# Mutating a nanobody against a Pseudomonas ANTAR protein

We begin with a nanobody of 125 residues, modelled against an ANTAR domain-containing protein from Pseudomonas, where it sat across a patch of helices and adjoining loops.

The target sequence: MSFNSHKKKLLDETEPLSHRASHARSCALLVAQKLGLTRDDVIELVARQTGVDLHKPQSVAELLIALADLEKVRLGQ

The starting nanobody: QVQLQESGGGTVQPGGSLKLSCSAAPEFYSSLRSVGWFRQAPGQEREFVAGIFPEFGRTYYADSVKGRFTISRDNAMNAVYLQMNSVKAEDTAVYYCAAARVLVAKWTPESFAYWGQGTQVTVSS

Predicted complex (target, then binder):
Amino acid sequence: MSFNSHKKKLLDETEPLSHRASHARSCALLVAQKLGLTRDDVIELVARQTGVDLHKPQSVAELLIALADLEKVRLGQ
Amino acid sequence: QVQLQESGGGTVQPGGSLKLSCSAAPEFYSSLRSVGWFRQAPGQEREFVAGIFPEFGRTYYADSVKGRFTISRDNAMNAVYLQMNSVKAEDTAVYYCAAARVLVAKWTPESFAYWGQGTQVTVSS
């Protein structure tokens, strides 16, 4: 699936938090692949920049914060 | 004016070794997320040689230098190095250090806003 396809699933309010979080980690993997990093490198970067741990997100609000950061990193911003 | 300083260039025999350094002031260096070495031979465009994300230590190499050149960083010394081993005549070029304040997706000259003045490497018998 593409970054945008995972983003759509992350934003789908009919899915449980655990499934939405899995899509957020898939977005991190696709950013990592674009940059030649590992998924865990990008997850660590997101945690440092936002405080959100994509392995254990506590809320949908945390996922949205992480998604915004992933989009900035993906676009070199 | 020049925020990146290259050093270590010179003349080396084929099969020999040379180590290039790229250094910056501490505050500037700490802001850099991508650092790369590029080279330009006469009549040619600048080409990517090696790159590093200093934060992660993750390295990238052009196919033409894989196994012969090693890029490294020493964040305590605010420096990035290019160890050139088994040099060949085609390695003769001006070597430039380049940097960006973002994690670059493409290791091309257009991705980098900051450039050193270059250091000459000449491989000759």
């Amino acid at each position: 699936m593409s970054f945008n396809s995972h983003k759509k699933k992350l934003l789908d309010e009919t899915e449980p938090l655990s499934h939405r979080a899995s899509h957020a980690r898939s977005c991190a993997l696709l950013v990592a692949q674009k940059l030649g990093l590992t998924r865990d490198d990008v997850i660590e970067l997101v945690a440092r920049q936002t405080g959100v741990d994509l392995h254990k997100p506590q809320s949908v609000a945390e996922l949205l914060i992480a998604l915004a950061d992933l989009e900035k990193v993906r676009l070199g911003q | 004016q020049v925020q990146l300083q290259e050093s270590g260039g010179g003349t080396v025999q084929p099969g020999g070794s040379l180590k290039l350094s790229c250094s910056a002031a501490p505050e500037f260096y700490s802001s850099l997320r991508s650092v790369g070495w590029f080279r330009q031979a006469p009549g040619q465009e600048r080409e990517f040689v090696a790159g590093i994300f200093p934060e992660f230590g993750r390295t990238y190499y052009a196919d033409s230098v894989k196994g012969r050149f090693t890029i490294s960083r020493d964040n305590a010394m605010n420096a990035v190095y290019l160890q050139m081993n088994s040099v060949k005549a085609e390695d003769t070029a001006v070597y430039y250090c380049a940097a960006a304040r973002v994690l670059v997706a493409k290791w091309t000259p257009e991705s980098f806003a900051y450039w050193g003045q270059g250091t000459q490497v000449t491989v000759s018998s």

Numbering runs sequentially along each chain and follows no antibody scheme. Much of the interface came from the binder's CDR2 loop. Its Phe53, Phe56 and Arg58 gathered around target Leu37, its Glu55 formed a salt bridge with target Arg48, and its Tyr60 hydrogen-bonded to the target backbone. From CDR1, Arg33 reached target Gln49. From CDR3, Val102, Leu103 and Ala105 rested on target Gly76, Leu35 and Lys34, respectively.

Every structure and binding change here was computed, and none was measured. Each step modified the best design so far, which I'll call the template.

## Step 1: L103Y

Our first mutation was L103Y, and predicted binding worsened. In CDR3, Leu103 had made a hydrophobic contact with target Leu35. With tyrosine there, the binder could not be placed reliably. Perhaps the larger ring and its polar hydroxyl suited that greasy spot poorly.

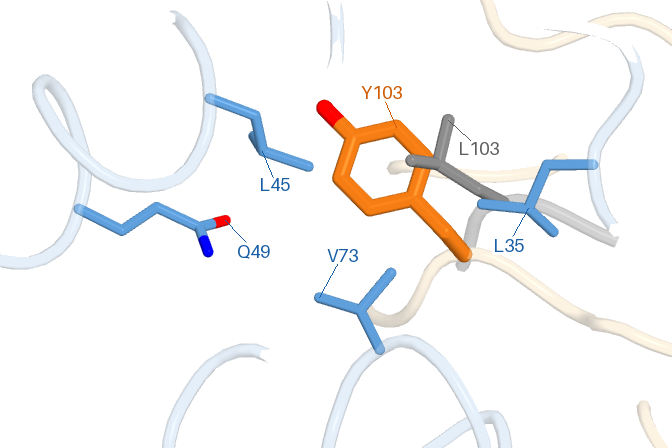
L103Y is shown near target Leu35, Leu45, Gln49 and Val73, with the old side chain gray, the new one orange and target residues blue. Only one of the repeated predictions is pictured each time, with dashes for its possible hydrogen bonds; the description keeps to bonds found in a majority of the models.

## Step 2: L103Y + A105S

The L103Y + A105S variant showed poorer predicted binding. The original CDR3 residues had touched target Leu35 and Lys34, but the variant's position was uncertain. Adding serine did not rescue the tyrosine design, though that tells us little about serine alone.

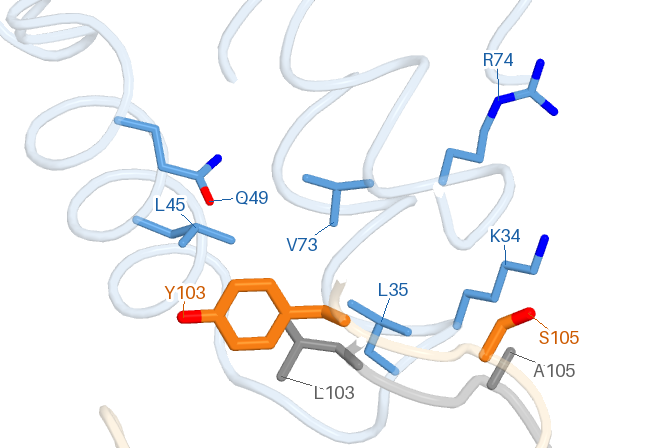
L103Y + A105S is shown with target residues including Lys34, Leu35, Leu45 and Val73.

## Step 3: F56A

For F56A, the prediction was weaker binding than the template's. The binder's Phe56 had spanned target Leu37, Asp41 and Leu45. Alanine gave no dependable arrangement to inspect, but a lone methyl group would probably leave much of that surface uncovered.

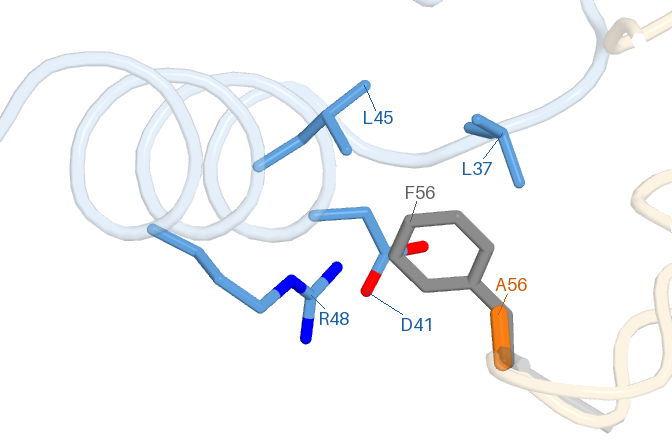
F56A is laid onto the earlier design's pose, beside target Leu37, Asp41, Leu45 and Arg48.

## Step 4: K106R

The binder was next modified through K106R, and its predicted affinity fell. Lys106, in CDR3, had made no steady contact with the target, and arginine preserved its positive charge. Even so, the modelled complex became uncertain. The contacts do not explain this result.

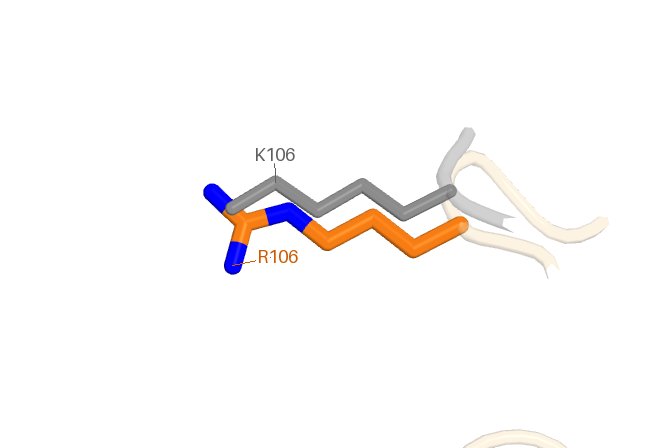
K106R is shown with no target residue close enough to be drawn.

## Step 5: F56Y + R58L

The F56Y + R58L variant was predicted to bind worse. It added a hydroxyl to the ring that had faced target Leu37, Asp41 and Leu45, and removed the arginine that had hydrogen-bonded to the backbone of target Gly36. No trustworthy placement emerged, and either mutation could have been responsible.

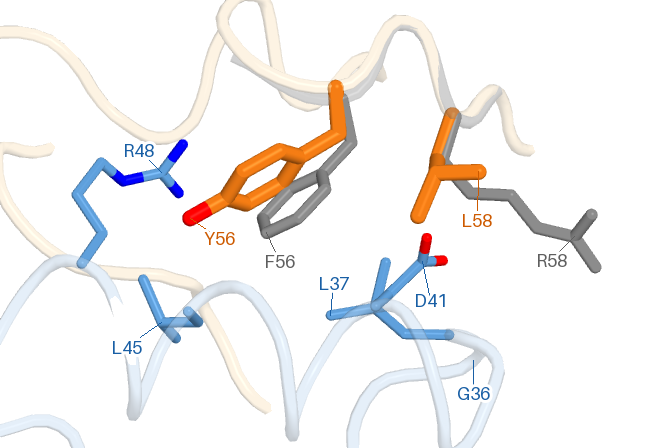
F56Y + R58L is laid onto the earlier design's pose, near target Gly36, Leu37, Asp41 and Leu45.

## Step 6: F53Y

Then came F53Y, and computed binding worsened. The binder's Phe53 had leaned against target Leu37, whereas the tyrosine's contacts could not be established. The only addition was a hydroxyl, which may have been costly to bury beside a leucine. The starting design remained the template.

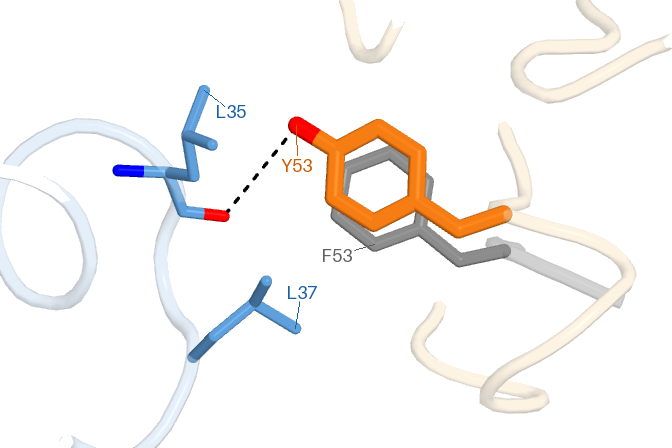
F53Y is shown beside target Leu35 and Leu37.

## Step 7: Y60H + A105S

The Y60H + A105S variant showed better predicted binding. The binder's Tyr60 had hydrogen-bonded to the backbone of target Leu35 and Gly36. The shorter histidine gave up those bonds but stayed against Gly36, while serine kept alanine's contact with target Lys34.

Nearby, binder Phe53 gained contact with target Leu35, and binder Arg58 formed a salt bridge with target Asp41. Those gains may have outweighed the lost bonds, although this step cannot divide the credit between the mutations. Both were carried into the new template.

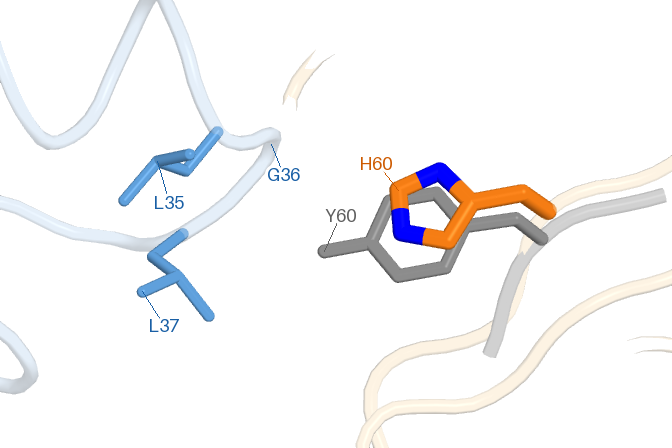
Y60H is shown beside target Leu35, Gly36 and Leu37.

## Step 8: F56I

For F56I, the prediction was greatly improved binding relative to the template. Isoleucine kept the ring's contacts with target Leu37, Asp41 and Leu45, and added Glu44. Binder Glu55 traded its salt bridge with target Arg48 for contact with Leu45 and a hydrogen bond to Gln49. Binder Arg33 also settled against Gln49, while binder Phe53 lost target Leu35.

One reading is that a compact, branched side chain fitted this helix better than a flat ring and let its neighbours reseat. This variant became the template.

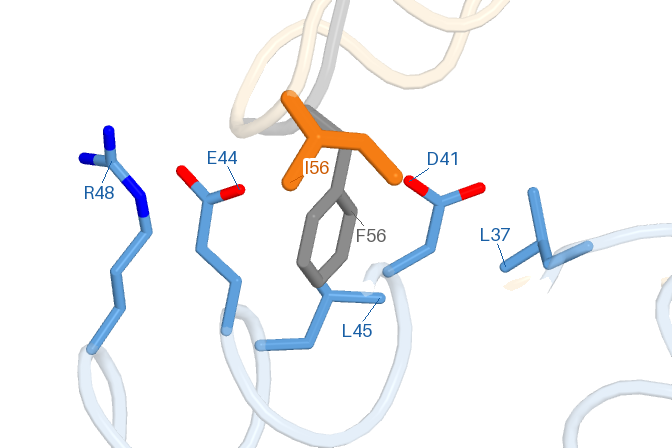
F56I is shown with the old binder laid onto the new pose, near target Leu37, Asp41, Glu44 and Leu45.

## Step 9: E55P + I56F

With E55P + I56F, the binder's expected affinity fell sharply. Proline could not supply glutamate's hydrogen bond to target Gln49, and it would also constrain the CDR2 backbone. Phenylalanine, meanwhile, undid the previous step. The complex was poorly defined, and we cannot separate the two effects.

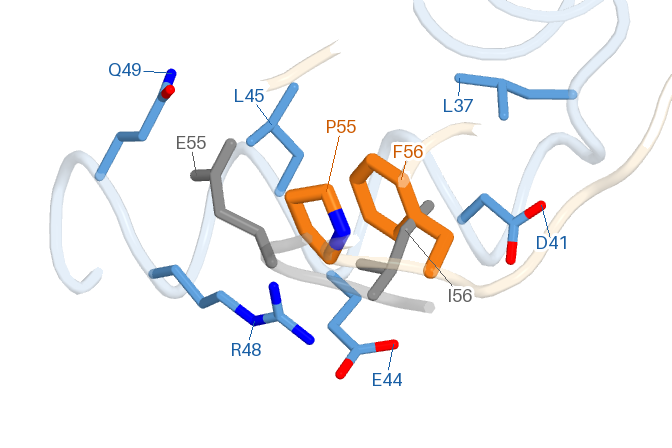
E55P + I56F is shown with target residues including Leu37, Leu45, Arg48 and Gln49.

## Step 10: R33W + I56K

The R33W + I56K variant was predicted to bind far worse. A bulky ring replaced the CDR1 arginine beside target Gln49, and a charged chain replaced the isoleucine against target Leu37 and Leu45. You might expect lysine to pair with target Asp41 or Glu44, but no convincing arrangement appeared. Crowding, a buried charge or both may have been to blame.

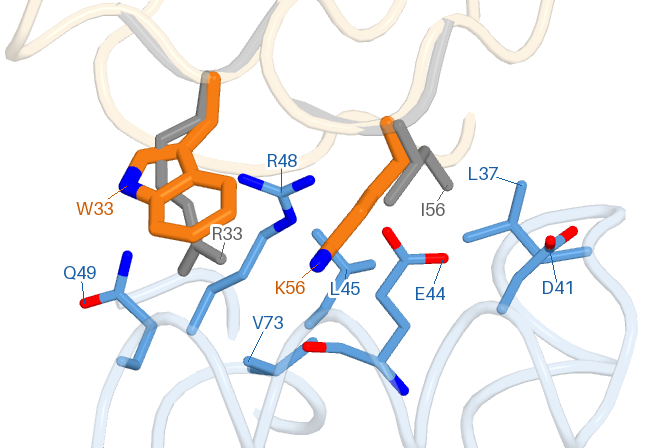
R33W + I56K is laid onto the earlier design's pose, near target Leu37, Asp41, Glu44, Leu45 and Gln49.

## Step 11: R58N

The next mutation was R58N, and modelled binding worsened. Asparagine still touched target Leu37, but offered target Asp41 a neutral hydrogen bond in place of arginine's salt bridge. Binder Leu103 also lost a contact that it made with target Leu45 in the template. This suggests that arginine's charge or reach mattered.

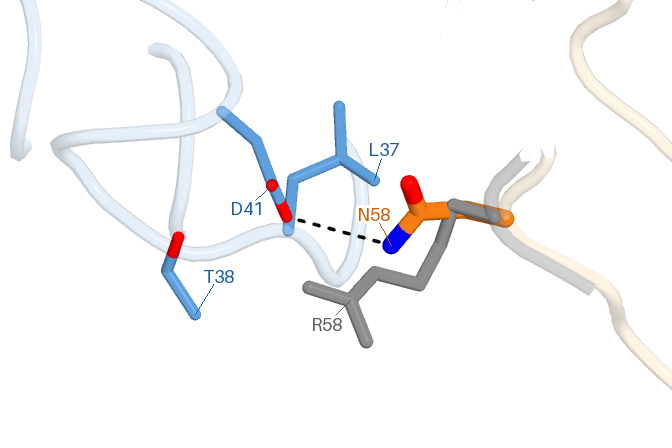
R58N is shown beside target Leu37, Thr38 and Asp41.

## Step 12: E55F

The E55F variant showed much poorer predicted binding. The binder's Glu55 had both rested on target Leu45 and hydrogen-bonded to target Gln49. Phenylalanine could in principle cover a leucine, but its ring could not replace that bond. The variant's placement was unreliable, so lost polarity and added bulk remain only plausible explanations.

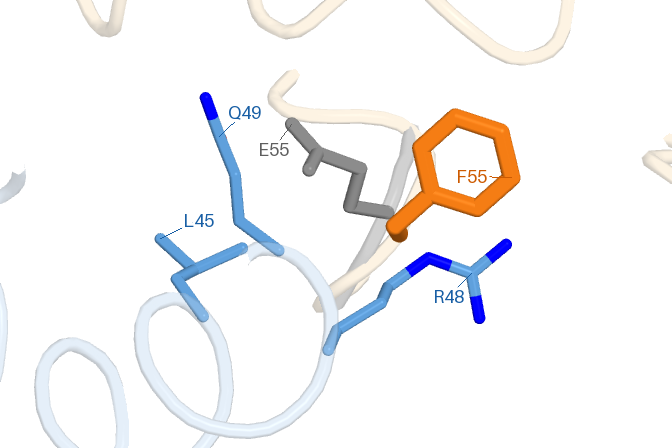
E55F is shown beside target Leu45, Arg48 and Gln49.

## Step 13: I56L

For I56L, computed binding weakened relative to the template. Leucine retained target Asp41, Glu44 and Leu45 but lost Leu37, and binder Leu103 lost its contact with target Leu45. Since leucine and isoleucine are isomers, the position of the branch seems to have mattered beyond size and greasiness.

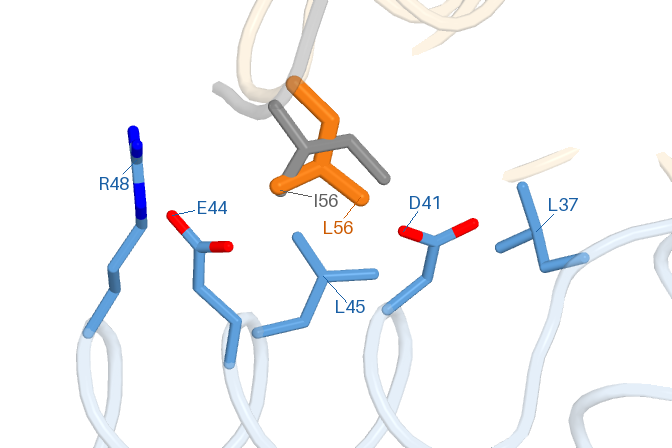
I56L is shown beside target Leu37, Asp41, Glu44 and Leu45.

## Step 14: I56V + R58W

The binder was then modified through I56V + R58W, and its predicted affinity fell steeply. Both original residues had touched target Leu37. Valine shortened one, while tryptophan enlarged the other and removed the charge that had paired with target Asp41. With no clear binding geometry and both changed together, neither can be singled out.

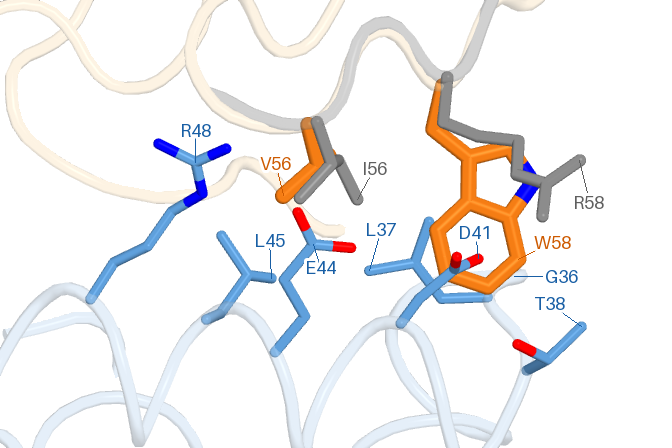
I56V + R58W is laid onto the earlier design's pose, near target Leu37, Asp41, Glu44 and Leu45.

## Step 15: H60Y

The H60Y variant was predicted to bind worse. In this template, binder His60 only grazed target Leu35 and Gly36, and tyrosine restored the hydrogen bonds to their backbone. The contacts therefore do not explain the loss. This reversal did isolate position 60, however, and histidine was preferred in this background.

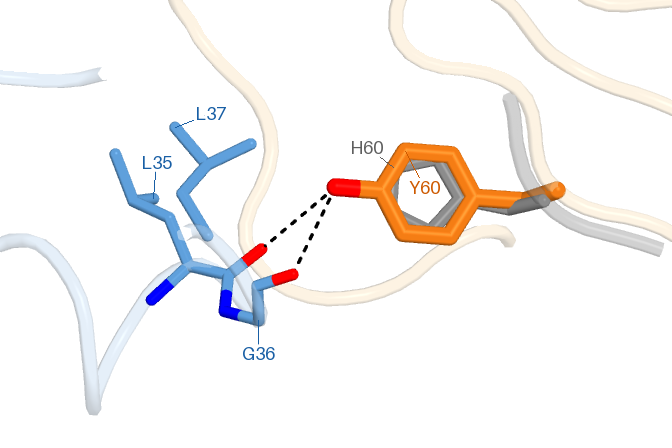
H60Y is shown beside target Leu35, Gly36 and Leu37.

## Step 16: L103G

Here the mutation was L103G, and predicted binding worsened greatly. The binder's Leu103 had nestled among target Leu35, Leu45 and Val73, and without it the complex could not be modelled with confidence. Glycine probably left that hydrophobic patch empty and may also have loosened CDR3.

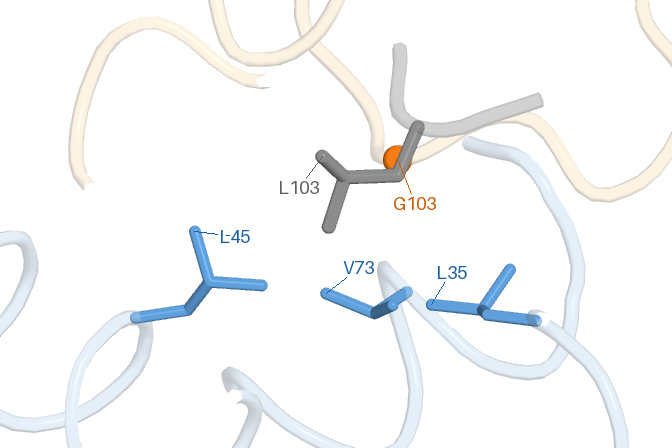
L103G is shown beside target Leu35, Leu45 and Val73.

## What this target wants from a binder

The best design was the template from step 8, carrying F56I + Y60H + A105S. It had a confidently modelled interface and was predicted to bind far better than the start.

Its sequence: QVQLQESGGGTVQPGGSLKLSCSAAPEFYSSLRSVGWFRQAPGQEREFVAGIFPEIGRTHYADSVKGRFTISRDNAMNAVYLQMNSVKAEDTAVYYCAAARVLVSKWTPESFAYWGQGTQVTVSS

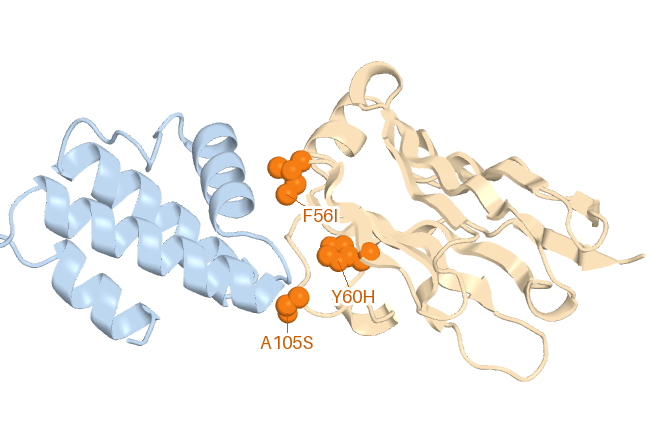
The whole final complex is shown with the target pale blue, the binder pale orange and the side chains that differ from the start as orange spheres.

So what should you take away? The predictions favored two hydrophobic anchors on the binder: Ile56 against target Leu37 and the helix bearing Asp41, Glu44 and Leu45, and Leu103 among target Leu35, Leu45 and Val73. Around them, they favored Phe53's nonpolar ring on target Leu37, Arg58's positive charge at target Asp41, and Glu55's hydrogen-bond acceptor at target Gln49. Histidine was preferred to tyrosine at binder position 60. Binder Arg33, Val102 and Ser105 completed the interface, though none was tested alone.

The predictions argued against stripping either anchor, putting tyrosine at binder position 53 or 103, and replacing Glu55 with phenylalanine or Arg58 with asparagine. Even the conservative I56L and K106R were disfavored, so similar chemistry was no guarantee of similar predicted binding.